Q: What is the target?

A: It is an ABC transporter Uup C-terminal domain-containing protein from a Chloroflexota bacterium, possibly just one domain. The site combines helices bearing hydrophobic and acidic side chains with neighboring loops.

Q: The target sequence is: MGEDDGDKLLPGEASSAHSGDADDARRWFETYDELCRLKQQILTDLESQKVRVPPEGDAEVKDDEAMLRDEYERLLERRNFWHAEFESRQGR

The starting minibinder is: MSKRKKRILALFFIELILGGVSPRALFLVLEILGINPKDVEEFLSDIDEIFKELKEEEENPEVKEELEEIEKEIKEILKKYYEKLNS

Predicted structure:
């Protein structure tokens, strides 16, 4: 405990943050973009259909939906970070 | 499933587990994503190679150890999901 809130980086992400390589940044942007799309699909399906779950799992699904929404916002922030890094490393 | 898609799926599960999503909710996620028994078999057959590559990309040994624990958890969840799909 006592660490920053940004400690949940994906494997290899910290190393790419220091590489200065524009292709590294592009690949992480694309990776996070795909992860955002997957998370968005899950959240959209949960919200629009109110998917009926087995009775023993209903309360856990609602708690996990809130966590999924929070994590989606974090994924968006990481995607935007790597997009900006890609543009910066290209000299923009 | 391609190797690239399996890698994306592995990263997705890692993010979910690190975020604290319950194992039961992972079943719901797998259902929403439309993961069928063949997908499970293919992913499980390659998961060791995928995680070996992820660990090689990581420099921090504590993260490498965490990845080993996460892989075990993913295998347990997928095996139970596979059994559910074959009922």
């Amino acid at each position: 405990m006592g660490e920053d809130d940004g400690d949940k980086l994906l494997p290899g992400e910290a190393s790419s943050a220091h590489s200065g390589d524009a292709d590294d940044a592009r690949r992480w942007f694309e990776t996070y973009d795909e992860l955002c799309r997957l998370k968005q699909q899950i959240l959209t399906d949960l919200e629009s259909q109110k998917v009926r779950v087995p009775p023993e799992g209903d309360a856990e699904v609602k708690d996990d939906e809130a966590m999924l929404r929070d994590e989606y916002e974090r994924l968006l922030e990481r995607r935007n970070f790597w997009h900006a890094e890609f543009e910066s490393r290209q000299g923009r | 499933m391609s190797k690239r898609k399996k890698r994306i799926l592995a990263l997705f599960f890692i993010e979910l587990i690190l975020g604290g999503v319950s194992p039961r909710a992972l079943f719901l996620v797998l259902e929403i994503l439309g993961i069928n028994p063949k997908d499970v078999e293919e992913f499980l057959s390659d998961i060791d190679e995928i995680f070996k590559e992820l660990k090689e990309e990581e420099e921090n040994p504590e993260v490498k150890e965490e990845l080993e624990e996460i892989e075990k958890e993913i295998k347990e969840i997928l095996k139970k999901y596979y059994e559910k799909l074959n009922s």

How should I read the results?

A: All structures and outcomes come from computation, so real binding may differ. Each candidate makes replacements in the binder and is compared with the parent sequence, the best design so far.

Q: What does R4Y+L18R do in helix 1?

A: Predicted affinity rises, and this becomes the parent sequence. Y4 rests against target E34, where arginine formed a salt bridge. Position 18 moves its hydrogen bond from the backbone of target K8 to that of L9, and binder E15 no longer sits near the like-charged target E71. Either replacement could be responsible.

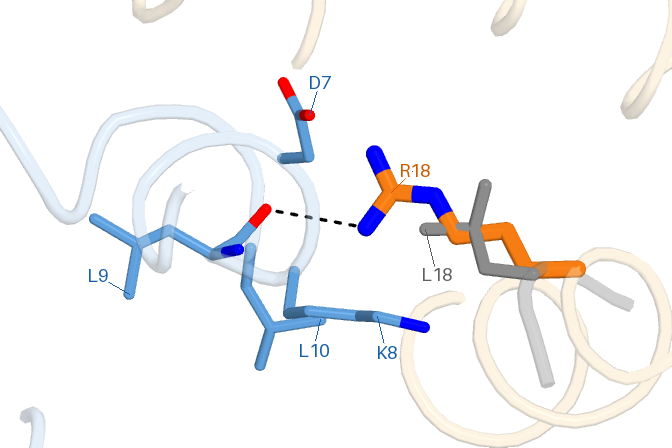
L18R beside target D7, K8, L9 and L10, with the old side chain gray, the new one orange and target residues blue. These views use one predicted model apiece and draw its polar contacts as dashes; the text counts only contacts that most of the models share.

Q: And F12L+R18S, in the same helix?

A: Predicted affinity holds about level, so the parent sequence stays. Of target L35, L38 and K39, which F12 touches, leucine keeps only L35, while serine loses the bond to target L9. The contacts do not explain why this is tolerated.

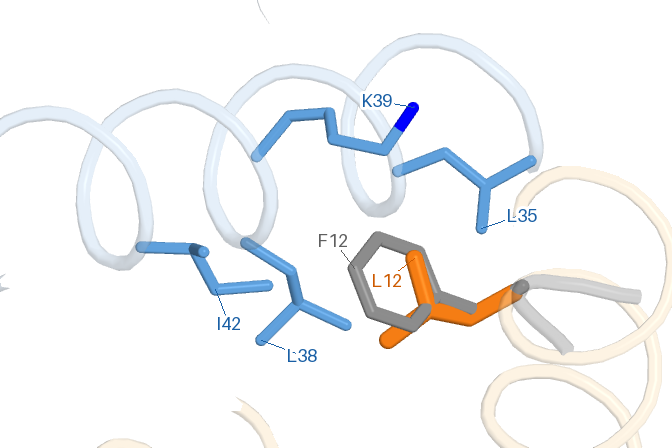
F12L with target L35, L38, K39 and I42.

Q: What about Y4F+I32K?

A: This is expected to be a weaker binder. In helix 2, K32 gains a hydrogen bond to target Q49 but gives up I42, L46 and V51, a hydrophobic patch that probably suits a charge poorly. F4 leaves target E34 and only grazes E30.

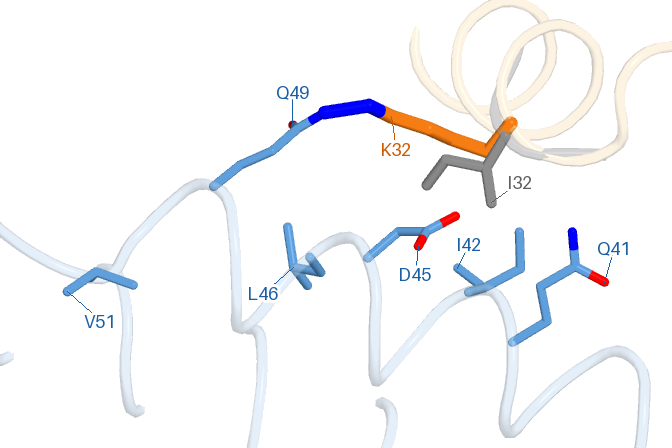
I32K with target I42, D45, L46, Q49 and V51.

Q: How does F12W+I32Y fare?

A: Predicted affinity falls sharply. W12 adds target I42, and Y32 hydrogen-bonds to target Q41 and D45 but loses L46. Binder L11 and L33 also lose hydrophobic contacts, so the larger rings may disturb the surrounding fit.

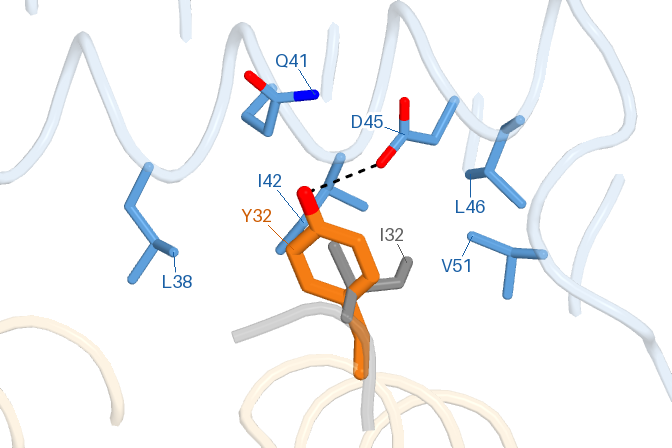
I32Y with target Q41, I42, D45 and L46.

Q: What happens with E15Q+A25M?

A: The pair is predicted to stabilize the complex and is carried forward. In helix 2, A25 touches only target D64, whereas methionine also reaches L46, V61 and L68, plausibly filling a hydrophobic hollow. Q15 stays against target L10 but loses glutamate's salt bridge to target R74.

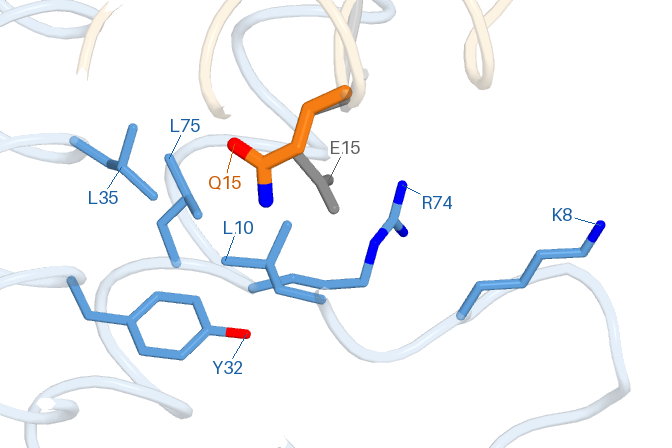
E15Q with target L10, R74 and L75.

Q: And M25D+L33F, both in helix 2?

A: That is computed to be highly unfavorable. D25 loses methionine's hydrophobic contacts and puts a negative charge beside target D64, which likely repels it. Position 33 shifts from target I42 to L38.

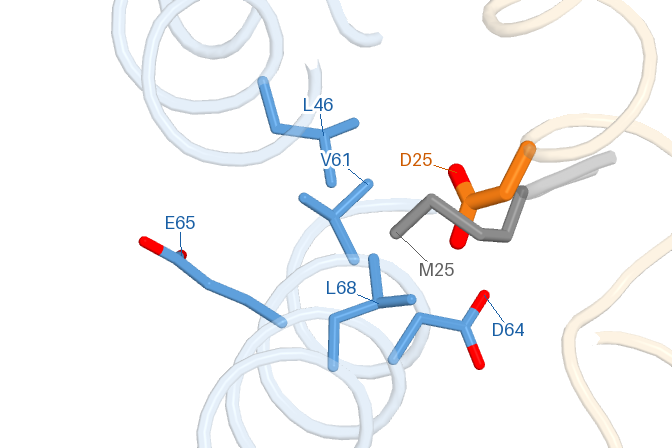
M25D with target L46, V61, D64 and L68.

Q: What does F12I+L16V do in helix 1?

A: Predicted affinity drops steeply. In the parent sequence, F12 covers target L35, L38, K39 and I42, and L16 brushes target K39 and L68. The candidate cannot be placed reliably, so its contacts are unknown. Two beta-branched side chains may suit this helix poorly.

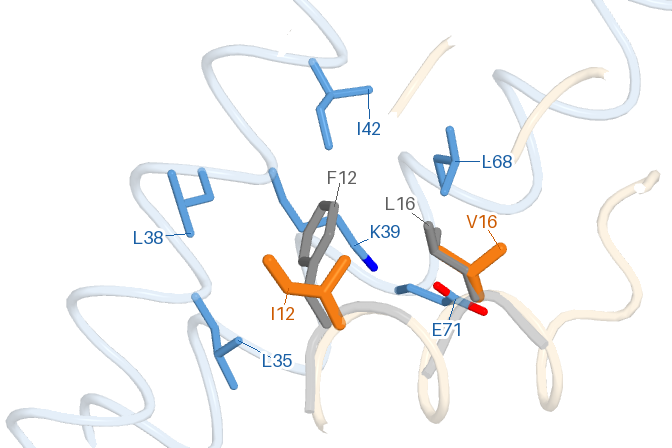
F12I+L16V with target L35, L38, K39, I42 and L68.

Q: How about I8F+E58K?

A: A much weaker binder is expected. Beforehand, I8 in helix 1 lies against target T31 and E34, and loop residue E58 hydrogen-bonds to the backbone of target G12. No dependable arrangement emerges afterward, so crowding by the ring or loss of that bond is only a guess.

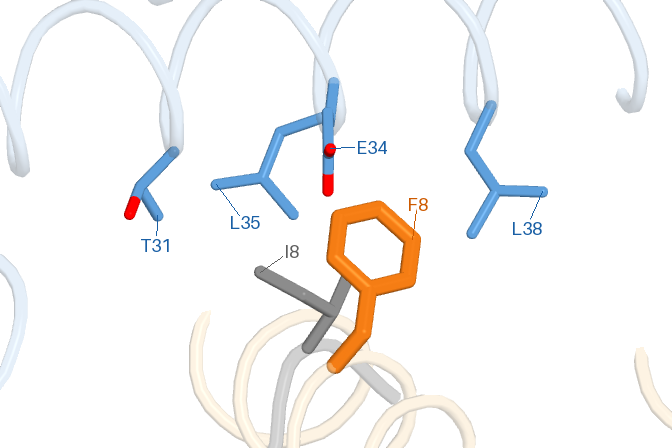
I8F with target T31, E34, L35 and L38.

Q: What if R18L+M25A restores two starting residues?

A: Predicted affinity falls. L18 lacks the hydrogen bond to target L9, and A25 keeps target D64 but cannot reach L46, V61 or L68. Either loss could matter.

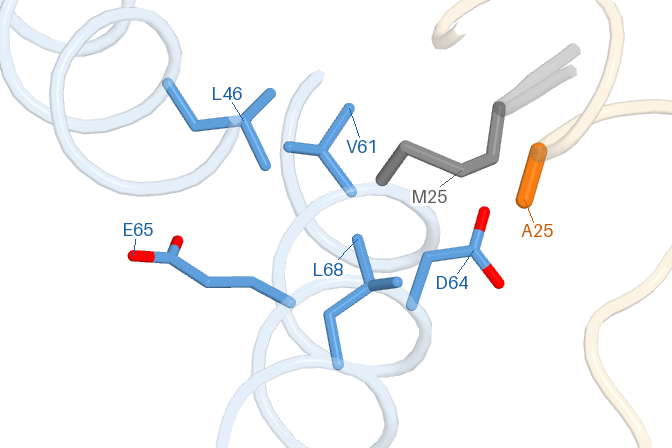
M25A with target L46, V61, D64 and L68.

Q: And F12L+Q15Y?

A: This is predicted to destabilize the complex. Y15 extends from target L10 to E71 and L75, but L12 retains only target L35, and binder R24 loses its salt bridge to target E60. The ring's added contacts apparently do not compensate.

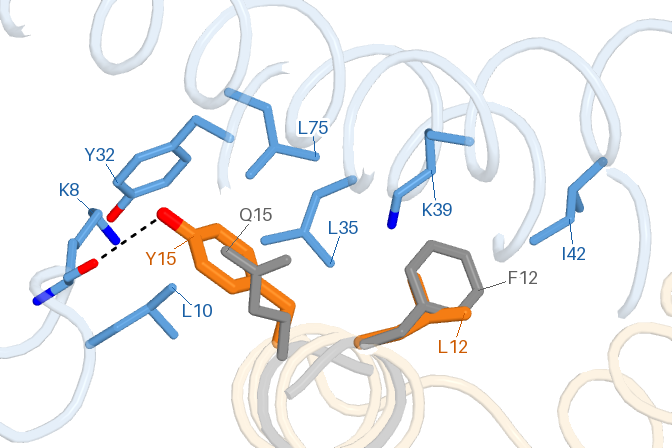
F12L+Q15Y with target L10, L35, K39, I42 and L75.

Q: What comes of Y4R+E65K?

A: It is computed to be roughly neutral and is not kept. R4 regains the salt bridge to target E34, while position 65 in helix 4 makes no lasting contact either way. Tyrosine therefore seems dispensable at position 4.

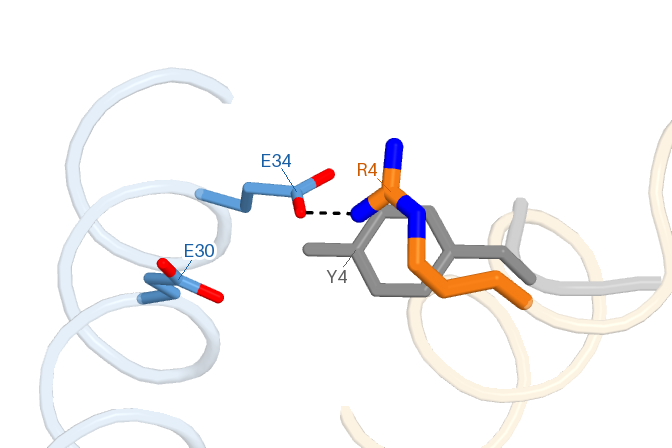
Y4R with target E30 and E34.

Q: What about V29L+L54F, in helices 2 and 3?

A: The pair is computed to be unfavorable. L29 keeps target I42 and adds L68, and position 54 remains on target P11. However, binder F12 loses target L35, and binder R24 and L28 lose target V61, suggesting that the extra bulk shifts the interface.

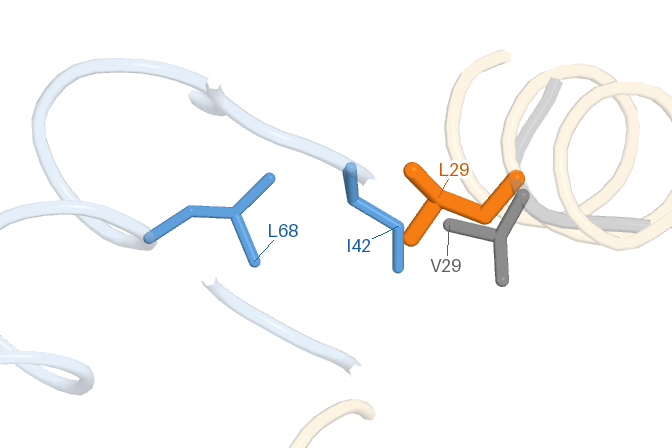
V29L with target I42 and L68.

Q: How does M25Y+E58I compare?

A: Predicted affinity falls a long way. Y25 retains target L46, D64 and L68 but misses V61, perhaps because a rigid ring adapts less well than methionine. I58 touches target P11 in place of the hydrogen bond to G12, and binder R24 loses its salt bridge.

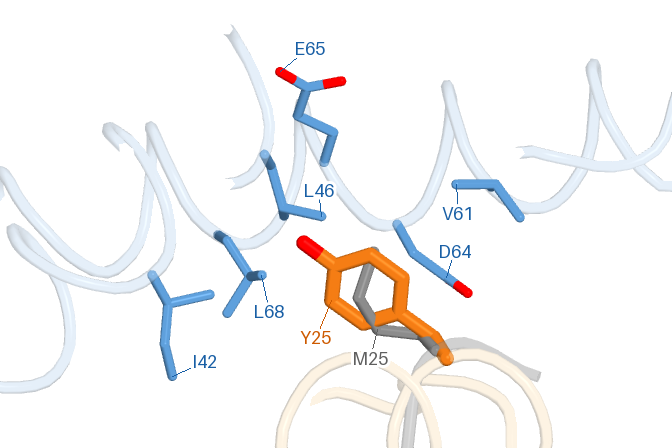
M25Y with target L46, V61, D64 and L68.

Q: And L11Q+V21I?

A: This is expected to be a far weaker binder. In helix 1, Q11 keeps target L10 and trades P11 for L35, putting a polar amide among leucines, probably at a cost. In the loop, I21 keeps target M67 but loses D64.

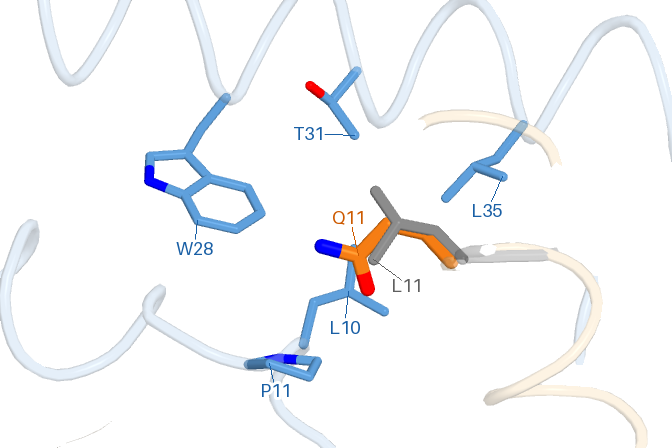
L11Q with target L10, P11 and L35.

Q: What does F12L+Q15E give?

A: Predicted affinity is little changed, and the parent sequence stands. L12 only skims the patch that F12 covers, and E15 leaves target L10 and sits near the like-charged E71. This hints that A25M drives the earlier gain, though no candidate isolates it.

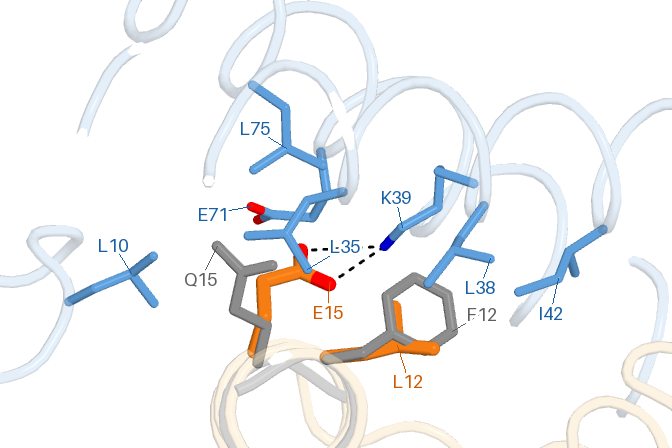
F12L+Q15E with target L10, L35, K39 and E71.

Q: And F12L+Q15N?

A: An equally strong binder, more or less, is expected, so nothing is carried forward. N15 exchanges target L10 for hydrogen bonds to K39 and E71. L12 holds target L35 and K39 but loses L38 and I42.

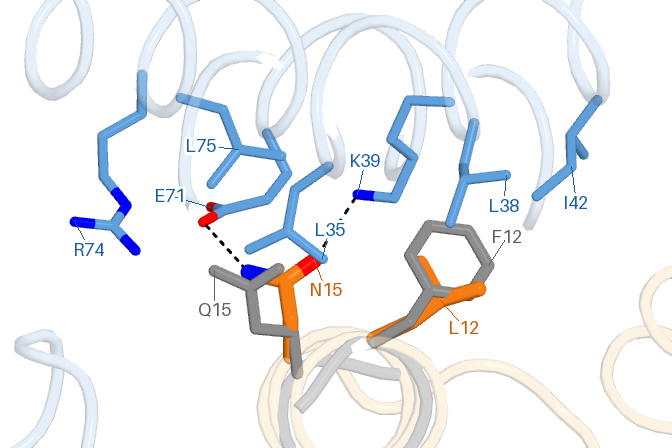
F12L+Q15N with target L35, K39, I42 and E71.

Q: What about L33M+L67E?

A: The pair is predicted to destabilize the complex greatly. M33 still touches target I42, and E67 in helix 4 still touches target P11, though binder R24, L28 and I32 lose contacts. Placing a carboxylate in the nonpolar cluster around that proline may be the cost.

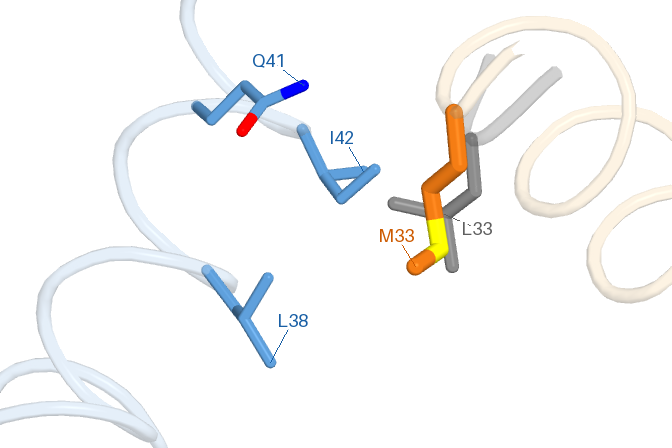
L33M with target L38, Q41 and I42.

Q: Which design is best overall?

A: The one carrying R4Y+E15Q+L18R+A25M, with a confidently modelled interface and predicted affinity far above the start. Its sequence is: MSKYKKRILALFFIQLIRGGVSPRMLFLVLEILGINPKDVEEFLSDIDEIFKELKEEEENPEVKEELEEIEKEIKEILKKYYEKLNS

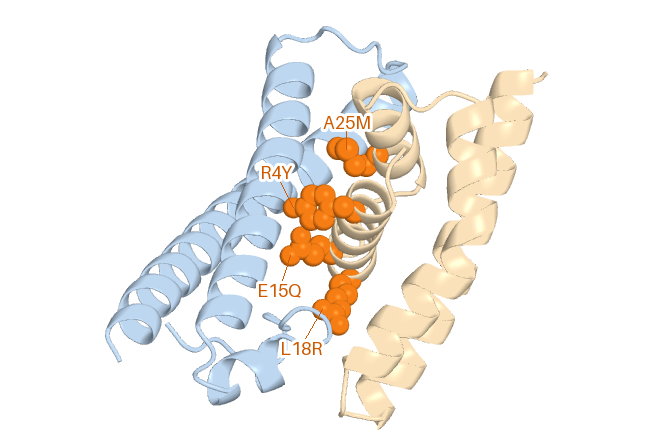
The final complex, with the target pale blue, the binder pale orange and R4Y+E15Q+L18R+A25M as orange spheres.

Q: What does this target want from a binder?

A: The predictions favor hydrophobic side chains of the right size. Flexible M25, with V29, I32 and L33, covers the target surface around I42, L46, V61 and L68. Binder L11, L54 and L67 surround target P11, while binder I8 and F12 lie along the target helix from T31 to I42. Polar links complete the interface: binder R18 and E58 bond to the target backbone, S22 to target D64, and R24 to target E60.

There is some latitude in the binder, with tyrosine or arginine at 4, phenylalanine or leucine at 12, and glutamine, glutamate or asparagine at 15. Because replacements come in pairs, individual blame is an inference, but the predictions argue against aspartate at 25, lysine at 32, glutamate at 67, glutamine at 11, and aromatic rings at 8, 25 or 32.